Scientist: The target is a Bet v I/Major latex protein domain-containing protein from Pentapetalae: MGVVSYNYESTSPFAPARLFKAFVLEADKAWPIAAPRAIKSIEVEANPGPGSIVKINFVEGLPFQYMKHHIGGHDENKFSYSYSLTEGGPLGDKLEKINYENKFEVAVGGGSVCKSTD

The starting nanobody, numbered sequentially along the chain, is: QVQLVESGGGLVQAGGSLRLSCAASGFTEYAIAFYWYRQAPGKEREWVAAIDIRGDRTRYADSVKGRFTISRDNAKNTVYLQMNSLKPEDTAVYYCNVFSYGFPPDINFYWGQGTQVTVSA

The predicted pose of the binder on its target:
Amino acid sequence: MGVVSYNYESTSPFAPARLFKAFVLEADKAWPIAAPRAIKSIEVEANPGPGSIVKINFVEGLPFQYMKHHIGGHDENKFSYSYSLTEGGPLGDKLEKINYENKFEVAVGGGSVCKSTD
Amino acid sequence: QVQLVESGGGLVQAGGSLRLSCAASGFTEYAIAFYWYRQAPGKEREWVAAIDIRGDRTRYADSVKGRFTISRDNAKNTVYLQMNSLKPEDTAVYYCNVFSYGFPPDINFYWGQGTQVTVSA
């Protein structure tokens, strides 16, 4: 099967390296600042990096209260990052594992394009 | 731009049925789940039902379980709420909500404008 079931892109005025540092290496600081209407806090259950579990706590009033990401790995040279959604989230049930691959690339006209696939 | 448009509300007698629709446009292939919420006059908005992006899994608030069914048509990017055995306490403005989740955290909630459901005794 050669069909990619999900592709997501977004843009940012910041360079790929800055985005990678902020949102991958320093996620616990950056995520609540970037999405304050959604994210209340980030908890890392182990040191950041492959094999760690990152719990995303959402603000009150949202459809669900948390999600857990199991970190697969990251590549600082390619500004790429993978994780699995394995617990919590939209229905509050334990989901089938959904794997995401993400990367930051230089955008036409400057800044970055953030690409996410599953 | 993401847009959600609810429809199908109206006035119905207790025991009756209505089917609400929520037509989504803009980014629905990135949505993780769709939700129905409702807000009665003077009350906080409350969650009613949820369905995941694939349509495989559904959840319901206890107050509507067995009476309401959420479904979706991926080809039309439309979510439905079939409401049966309606009661006066189901009277509310019903809102569709979609949660999209990307990376870096591009986390968004989009709400529709709502559709009024009024259930008379």
């Amino acid at each position: 099967m050669g069909v990619v079931s999900y592709n997501y892109e977004s843009t940012s005025p910041f360079a790929p390296a800055r985005l990678f540092k902020a949102f991958v290496l320093e996620a616990d600081k950056a995520w609540p600042i970037a999405a304050p209407r959604a994210i209340k806090s980030i908890e890392v259950e182990a040191n950041p990096g492959p094999g760690s579990i990152v719990k995303i706590n959402f603000v009150e009033g949202l459809p669900f209260q948390y999600m857990k990401h199991h970190i697969g790995g990251h590549d600082e040279n390619k500004f790429s990052y993978s994780y699995s959604l394995t617990e919590g989230g939209p229905l509050g049930d334990k989901l089938e594992k959904i794997n995401y691959e993400n990367k930051f690339e230089v955008a036409v006209g400057g800044g970055s394009v953030c690409k996410s696939t599953d | 731009q993401v847009q959600l448009v609810e429809s199908g509300g109206g006035l119905v007698q207790a025991g009756g049925s209505l089917r609400l629709s929520c037509a989504a446009s803009g980014f629905t292939e990135y949505a993780i789940a769709f939700y129905w919420y409702r807000q009665a006059p003077g009350k906080e908005r409350e969650w009613v039902a949820a369905i995941d992006i694939r349509g495989d899994r559904t959840r319901y608030a206890d107050s509507v379980k067995g009476r309401f069914t959420i479904s979706r048509d991926n080809a039309k990017n439309t979510v439905y709420l079939q409401m049966n055995s309606l009661k006066p306490e189901d009277t509310a403005v019903y809102y569709c909500n979609v949660f999209s989740y990307g990376f870096p955290p591009d986390i968004n909630f989009y709400w529709g404008q709502g559709t009024q459901v009024t259930v008379s005794a």

Colleague: All structures and mutation effects here come from computer prediction, not measurement.

Scientist: The first step mutates the binder's CDR3: Y to L at position 101 and F to E at 109. What happens?

Colleague: Predicted affinity falls, and no reliable pose emerges. Y101 lies against target M67, H69 and Y83, hydrogen-bonding to H69, while F109 covers target A38, L62 and P63. Leucine cannot make that bond, and glutamate brings charge to a nonpolar patch; either could be responsible.

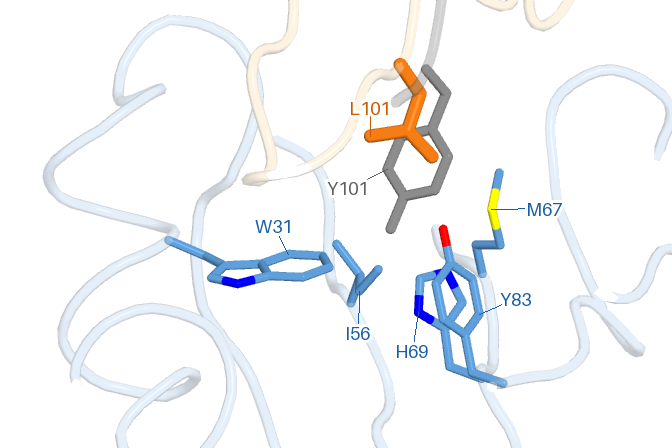
Y to L at 101 near target M67, H69 and Y83, with old side chains gray, new ones orange and target residues blue. These views use one predicted model apiece and draw its polar contacts as dashes; a bond that most other predictions lack is treated as absent in the text.

Scientist: And N to D at position 108?

Colleague: The calculation favors it, making it the incumbent. N108 has no stable partner, whereas aspartate forms a salt bridge with target R37, a plausible source of the gain. Binder F109 also reaches target F58.

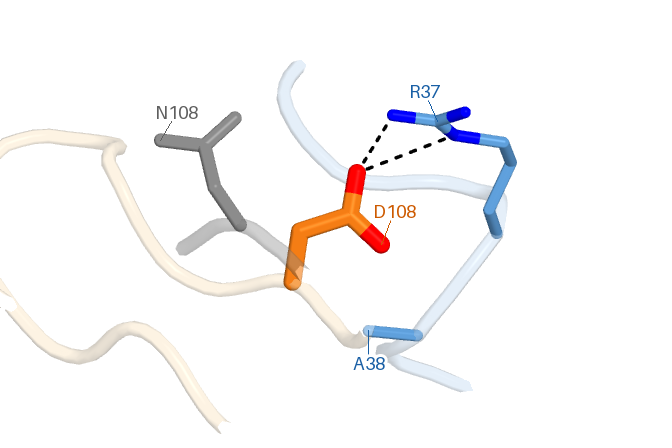
N to D at 108 beside target R37 and A38.

Scientist: What about Y to S at position 30 with G to N at 55?

Colleague: The predicted effect is neutral, so the incumbent stays. Serine gives up most of the tyrosine's contact with target Y8, and N55 only brushes target M1 and G2.

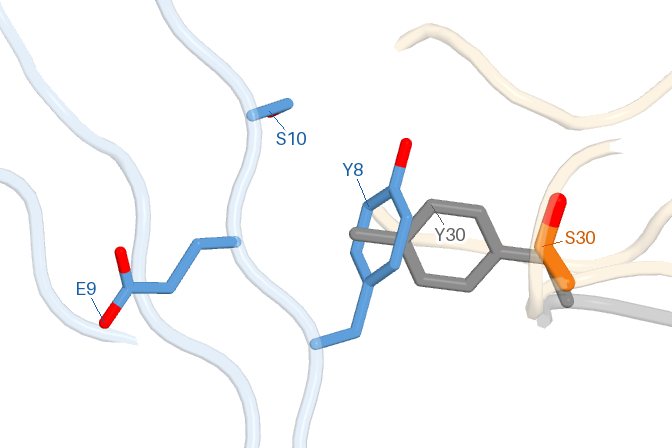
Y to S at 30 near target Y8, E9 and S10.

Scientist: I to P at position 51 and Y to F at 110?

Colleague: They are strongly disfavored, leaving no dependable pose. The originals merely graze target L91 and R37, respectively, so contacts explain little. Proline may distort the strand leading into CDR2.

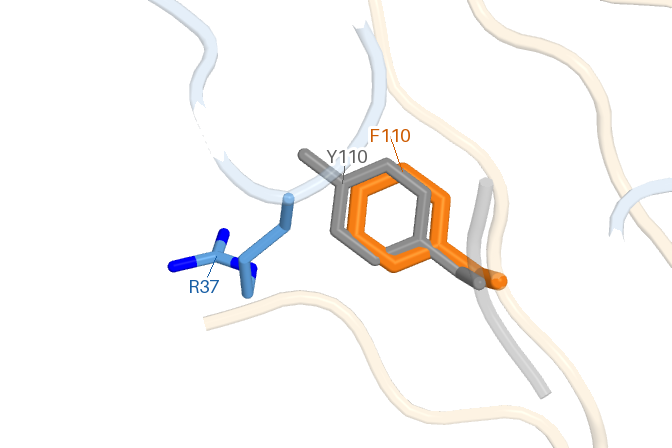
Y to F at 110 beside target R37.

Scientist: Next, in CDR3, G to P at position 102, D to F at 106 and I to P at 107?

Colleague: Predicted affinity rises, and all three carry forward. The incumbent's D106 lacks a lasting contact, but phenylalanine nestles against target F23, W31, A34 and A35, a hydrophobic patch suited to a ring. P107 keeps target W31 and I39 and adds F58 and M67, while P102 skims target S10. The prolines may also stiffen the loop, though the credit cannot be divided.

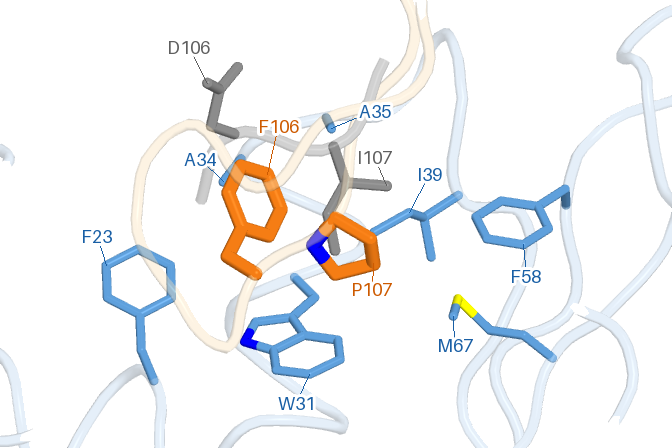
D to F at 106 and I to P at 107 among target F23, W31, A34, I39 and F58.

Scientist: In CDR1, E to D at position 29 and A to E at 33?

Colleague: That pair is inferior by the score. D29 loses the glutamate's faint touch on target Y8 and E9, and E33 loosens contact with target P90. Binder Y35 also loses its hydrogen bond to the P90 backbone, and binder R59 its salt bridge to target D93, suggesting a disturbed grip on that loop.

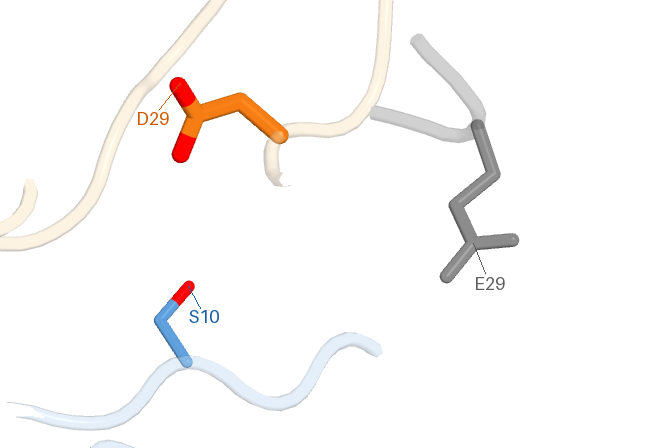
E to D at 29 near target S10, with the old binder overlaid on the new pose.

Scientist: How about I to V at position 53 and F to G at 103?

Colleague: This step is predicted to improve binding and becomes the incumbent. Position 53 makes no persistent contact either way, and glycine surrenders the ring's extensive packing, including on target L19, F23 and F104. However, binder P104 gains a backbone hydrogen bond to target S10, and binder F99 regains target F58. Glycine may let the loop settle differently.

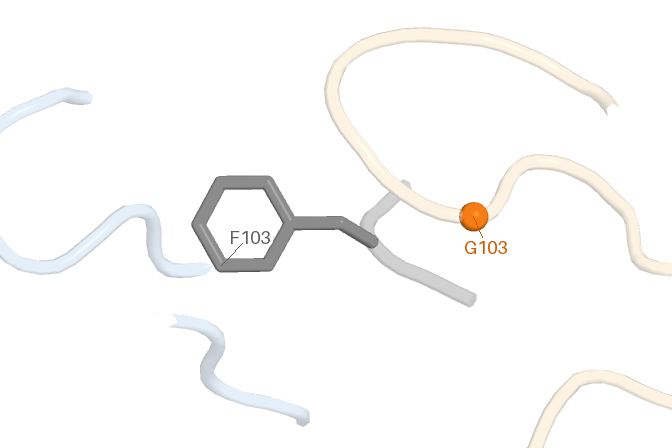
F to G at 103, with the old binder overlaid on the new pose and no target residue near enough to draw.

Scientist: I to V at position 32 and F to Q at 99?

Colleague: Predicted affinity falls sharply, with no trustworthy pose. I32 only grazes target P90, but F99 sits against target F58, F64 and M67. Putting a polar amide in that hydrophobic cluster is the likelier cause.

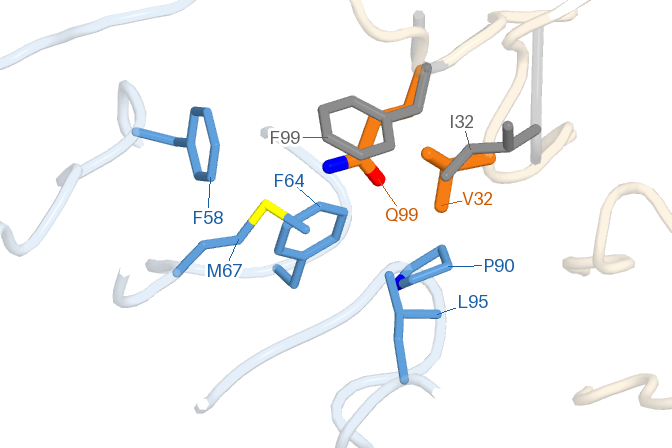
F to Q at 99 and I to V at 32, overlaid on the earlier pose near target F58, F64, M67 and P90.

Scientist: A to M at position 33 and Y to W at 101?

Colleague: The predicted effect is strongly negative, and the pose becomes uncertain. A33 rests on target P90, and Y101 fits among target M67, H69, L85 and Y100. Both replacements are bulkier and may crowd these sites, and tryptophan lacks tyrosine's hydroxyl.

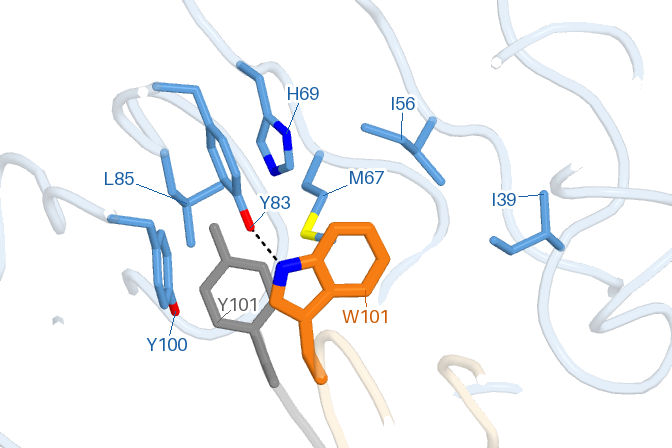
Y to W at 101 among target M67, H69, L85 and Y100.

Scientist: R to G at position 54, together with Y to L at 101?

Colleague: These are far inferior by the score, without a credible pose. Glycine removes a salt bridge to target D118, while leucine removes the ring and its hydrogen bond to target H69. Either loss could matter.

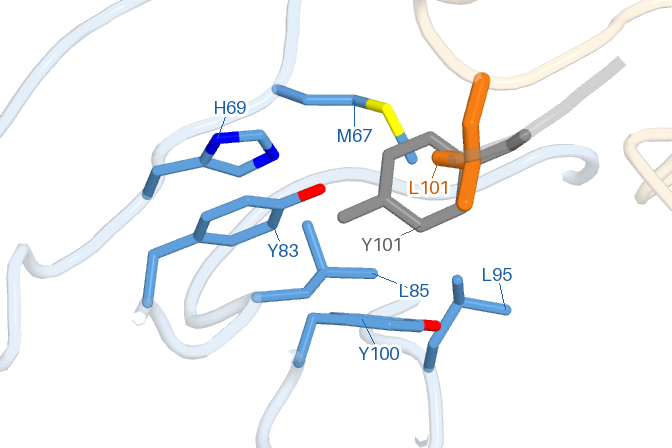
Y to L at 101, overlaid on the earlier pose near target M67, H69, L85 and Y100.

Scientist: What does Y to W at position 35 do alone?

Colleague: It is predicted to impair binding severely, and no convincing pose remains. Y35 contacts target P63 and P90 and hydrogen-bonds to the P90 backbone. The larger indole probably fits poorly between those prolines.

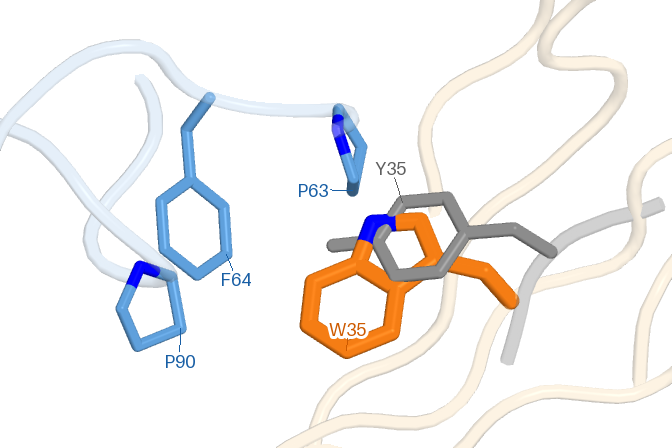
Y to W at 35 near target P63, F64 and P90.

Scientist: D to E at position 52, Y to F at 101 and F to Y at 106?

Colleague: The calculation strongly disfavors them, conservative as they are. E52 loses the aspartate's contact with target L91. F101 still packs but makes no hydrogen bond to target H69. Y106 keeps the same neighbors, though its hydroxyl may suit that nonpolar patch poorly. Binder P104 also loses its bond to target S10, so no single cause stands out.

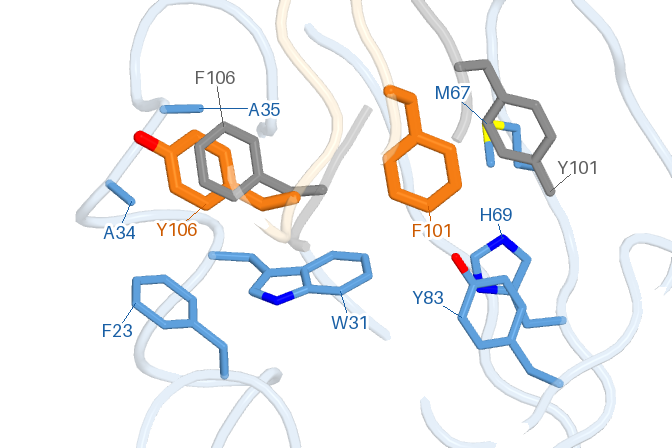
Y to F at 101 and F to Y at 106 near target F23, W31, M67 and H69.

Scientist: Suppose E to D at position 29 is paired with Y to S at 30?

Colleague: The pair is superior by the score and is kept. S30 relinquishes most contact with target Y8, while D29, unlike the loosely touching glutamate, lies against target Y6 and Y8 and hydrogen-bonds to the N7 backbone. Neither earlier step containing one of these mutations was favored, so perhaps removing the ring makes room for aspartate.

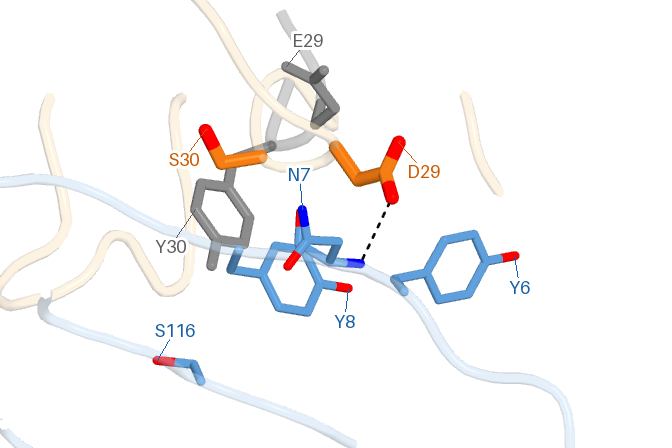
E to D at 29 and Y to S at 30 beside target Y6, N7 and Y8.

Scientist: D to L at position 29, D to S at 52 and R to Y at 59?

Colleague: Predicted affinity drops steeply, with no reliable pose. Leucine's side chain cannot hydrogen-bond to target N7, and tyrosine cannot replace the salt bridge from R59 to target D93. Serine may also forfeit the contact D52 makes with target L91.

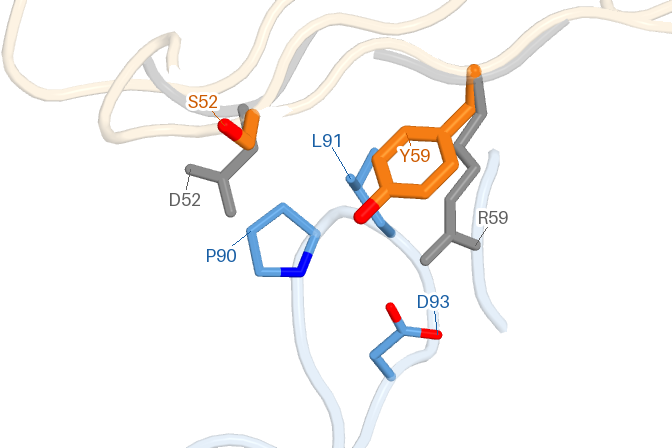
R to Y at 59 and D to S at 52, overlaid on the earlier pose near target P90, L91 and D93.

Scientist: D to S at position 29, A to E at 33 and D to R at 52?

Colleague: The predicted effect is positive, giving a new incumbent. S29 retains the bond to target N7, while E33 leaves target P90. R52 reaches P90 and hydrogen-bonds to its backbone as binder Y35 stops doing so, and binder I32, F99 and Y101 close in on that proline. This rearrangement may outweigh the contacts lost with target L91.

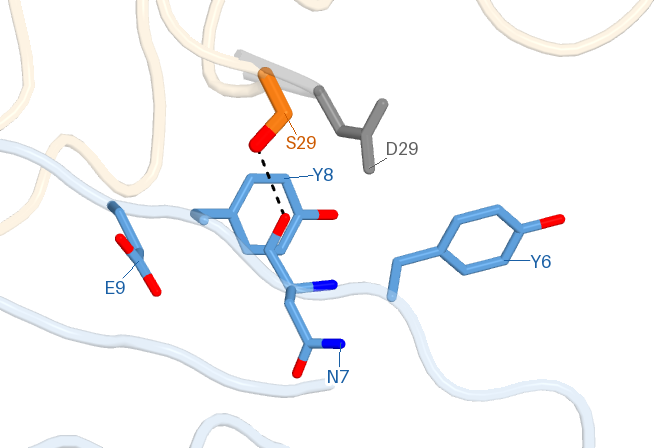
D to S at 29 beside target Y6, N7, Y8 and E9.

Scientist: S to G at position 30, R to Y at 52 and D to N at 108?

Colleague: They are disfavored by the calculation. Position 30 hardly engages target Y8 either way. Y52 contacts target P90 without arginine's hydrogen bond, and N108 only skims target A35, where D108 now rests. Those weakened contacts may account for it.

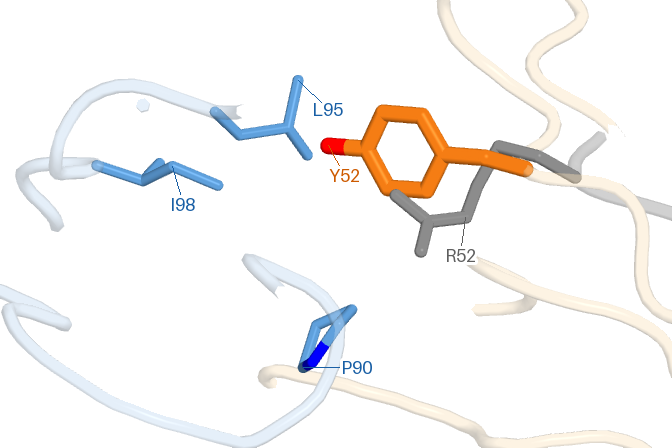
R to Y at 52 near target P90, L95 and I98.

Scientist: T to K at position 28, R to S at 57 and D to Y at 108?

Colleague: These are predicted to impair binding greatly. Locally they look helpful: K28 gains target E9, S57 removes a positive charge near target K94, and Y108 adds target A38. But binder P104 loses target Y8 and K115, and binder P107 loses target I39, hinting that CDR3 shifts unfavorably.

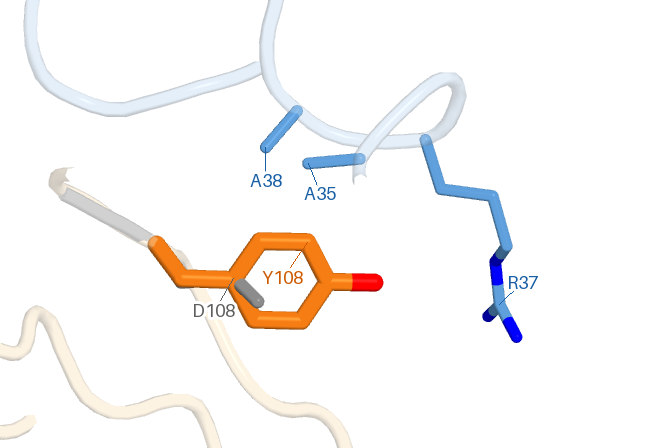
D to Y at 108 near target A35, R37 and A38.

Scientist: S to I at position 29, R to S at 52 and P to I at 104?

Colleague: The result is far inferior by the score. I29 and S52 lose the hydrogen bonds to target N7 and P90. P104 fits against target Y8, E9 and C114 through S116, with a backbone bond to S10, which isoleucine merely brushes. Each loss could contribute.

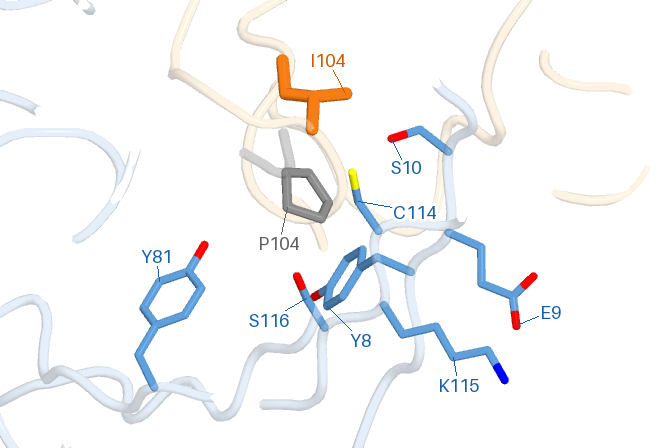
P to I at 104 near target Y8, S10, C114 and S116.

Scientist: Which design is best overall?

Colleague: The incumbent from step 15, far superior to the start by the score and with a confidently predicted interface: QVQLVESGGGLVQAGGSLRLSCAASGFTSSAIEFYWYRQAPGKEREWVAAIRVRGDRTRYADSVKGRFTISRDNAKNTVYLQMNSLKPEDTAVYYCNVFSYPGPPFPDFYWGQGTQVTVSA

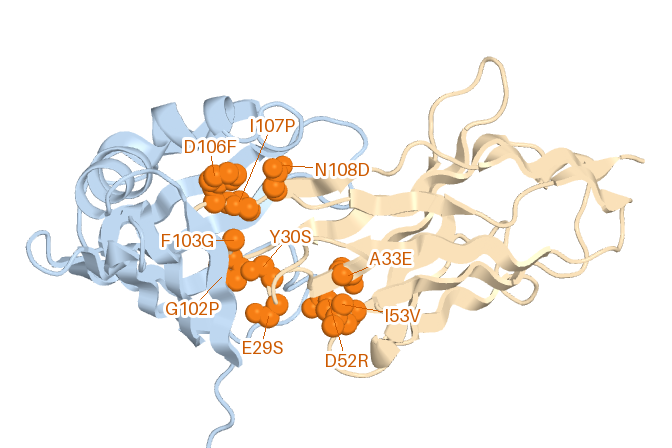
The final complex, with the target pale blue, the binder pale orange and side chains changed from the start as orange spheres.

Scientist: So what does this target want from a binder?

Colleague: The predictions favor a largely hydrophobic CDR3, with phenylalanines at 99 and 109 against target F58 and F64, and another at 106 against target F23 and W31. They favor tyrosine at 101, bonding to target H69, and a compact stretch of prolines at 102, 104, 105 and 107 with glycine at 103. Around that core they favor small polar residues at 29 and 30, arginine at 52 for the target's P90 backbone, arginine at 54 for target D118, and aspartate at 108.

They argue against tryptophan at 35 and, less directly, against proline at 51, polar residues at 99 or 109, and replacing Y101. Only the mutations to W35 and D108 are seen alone, so the other preferences are inferred from combinations.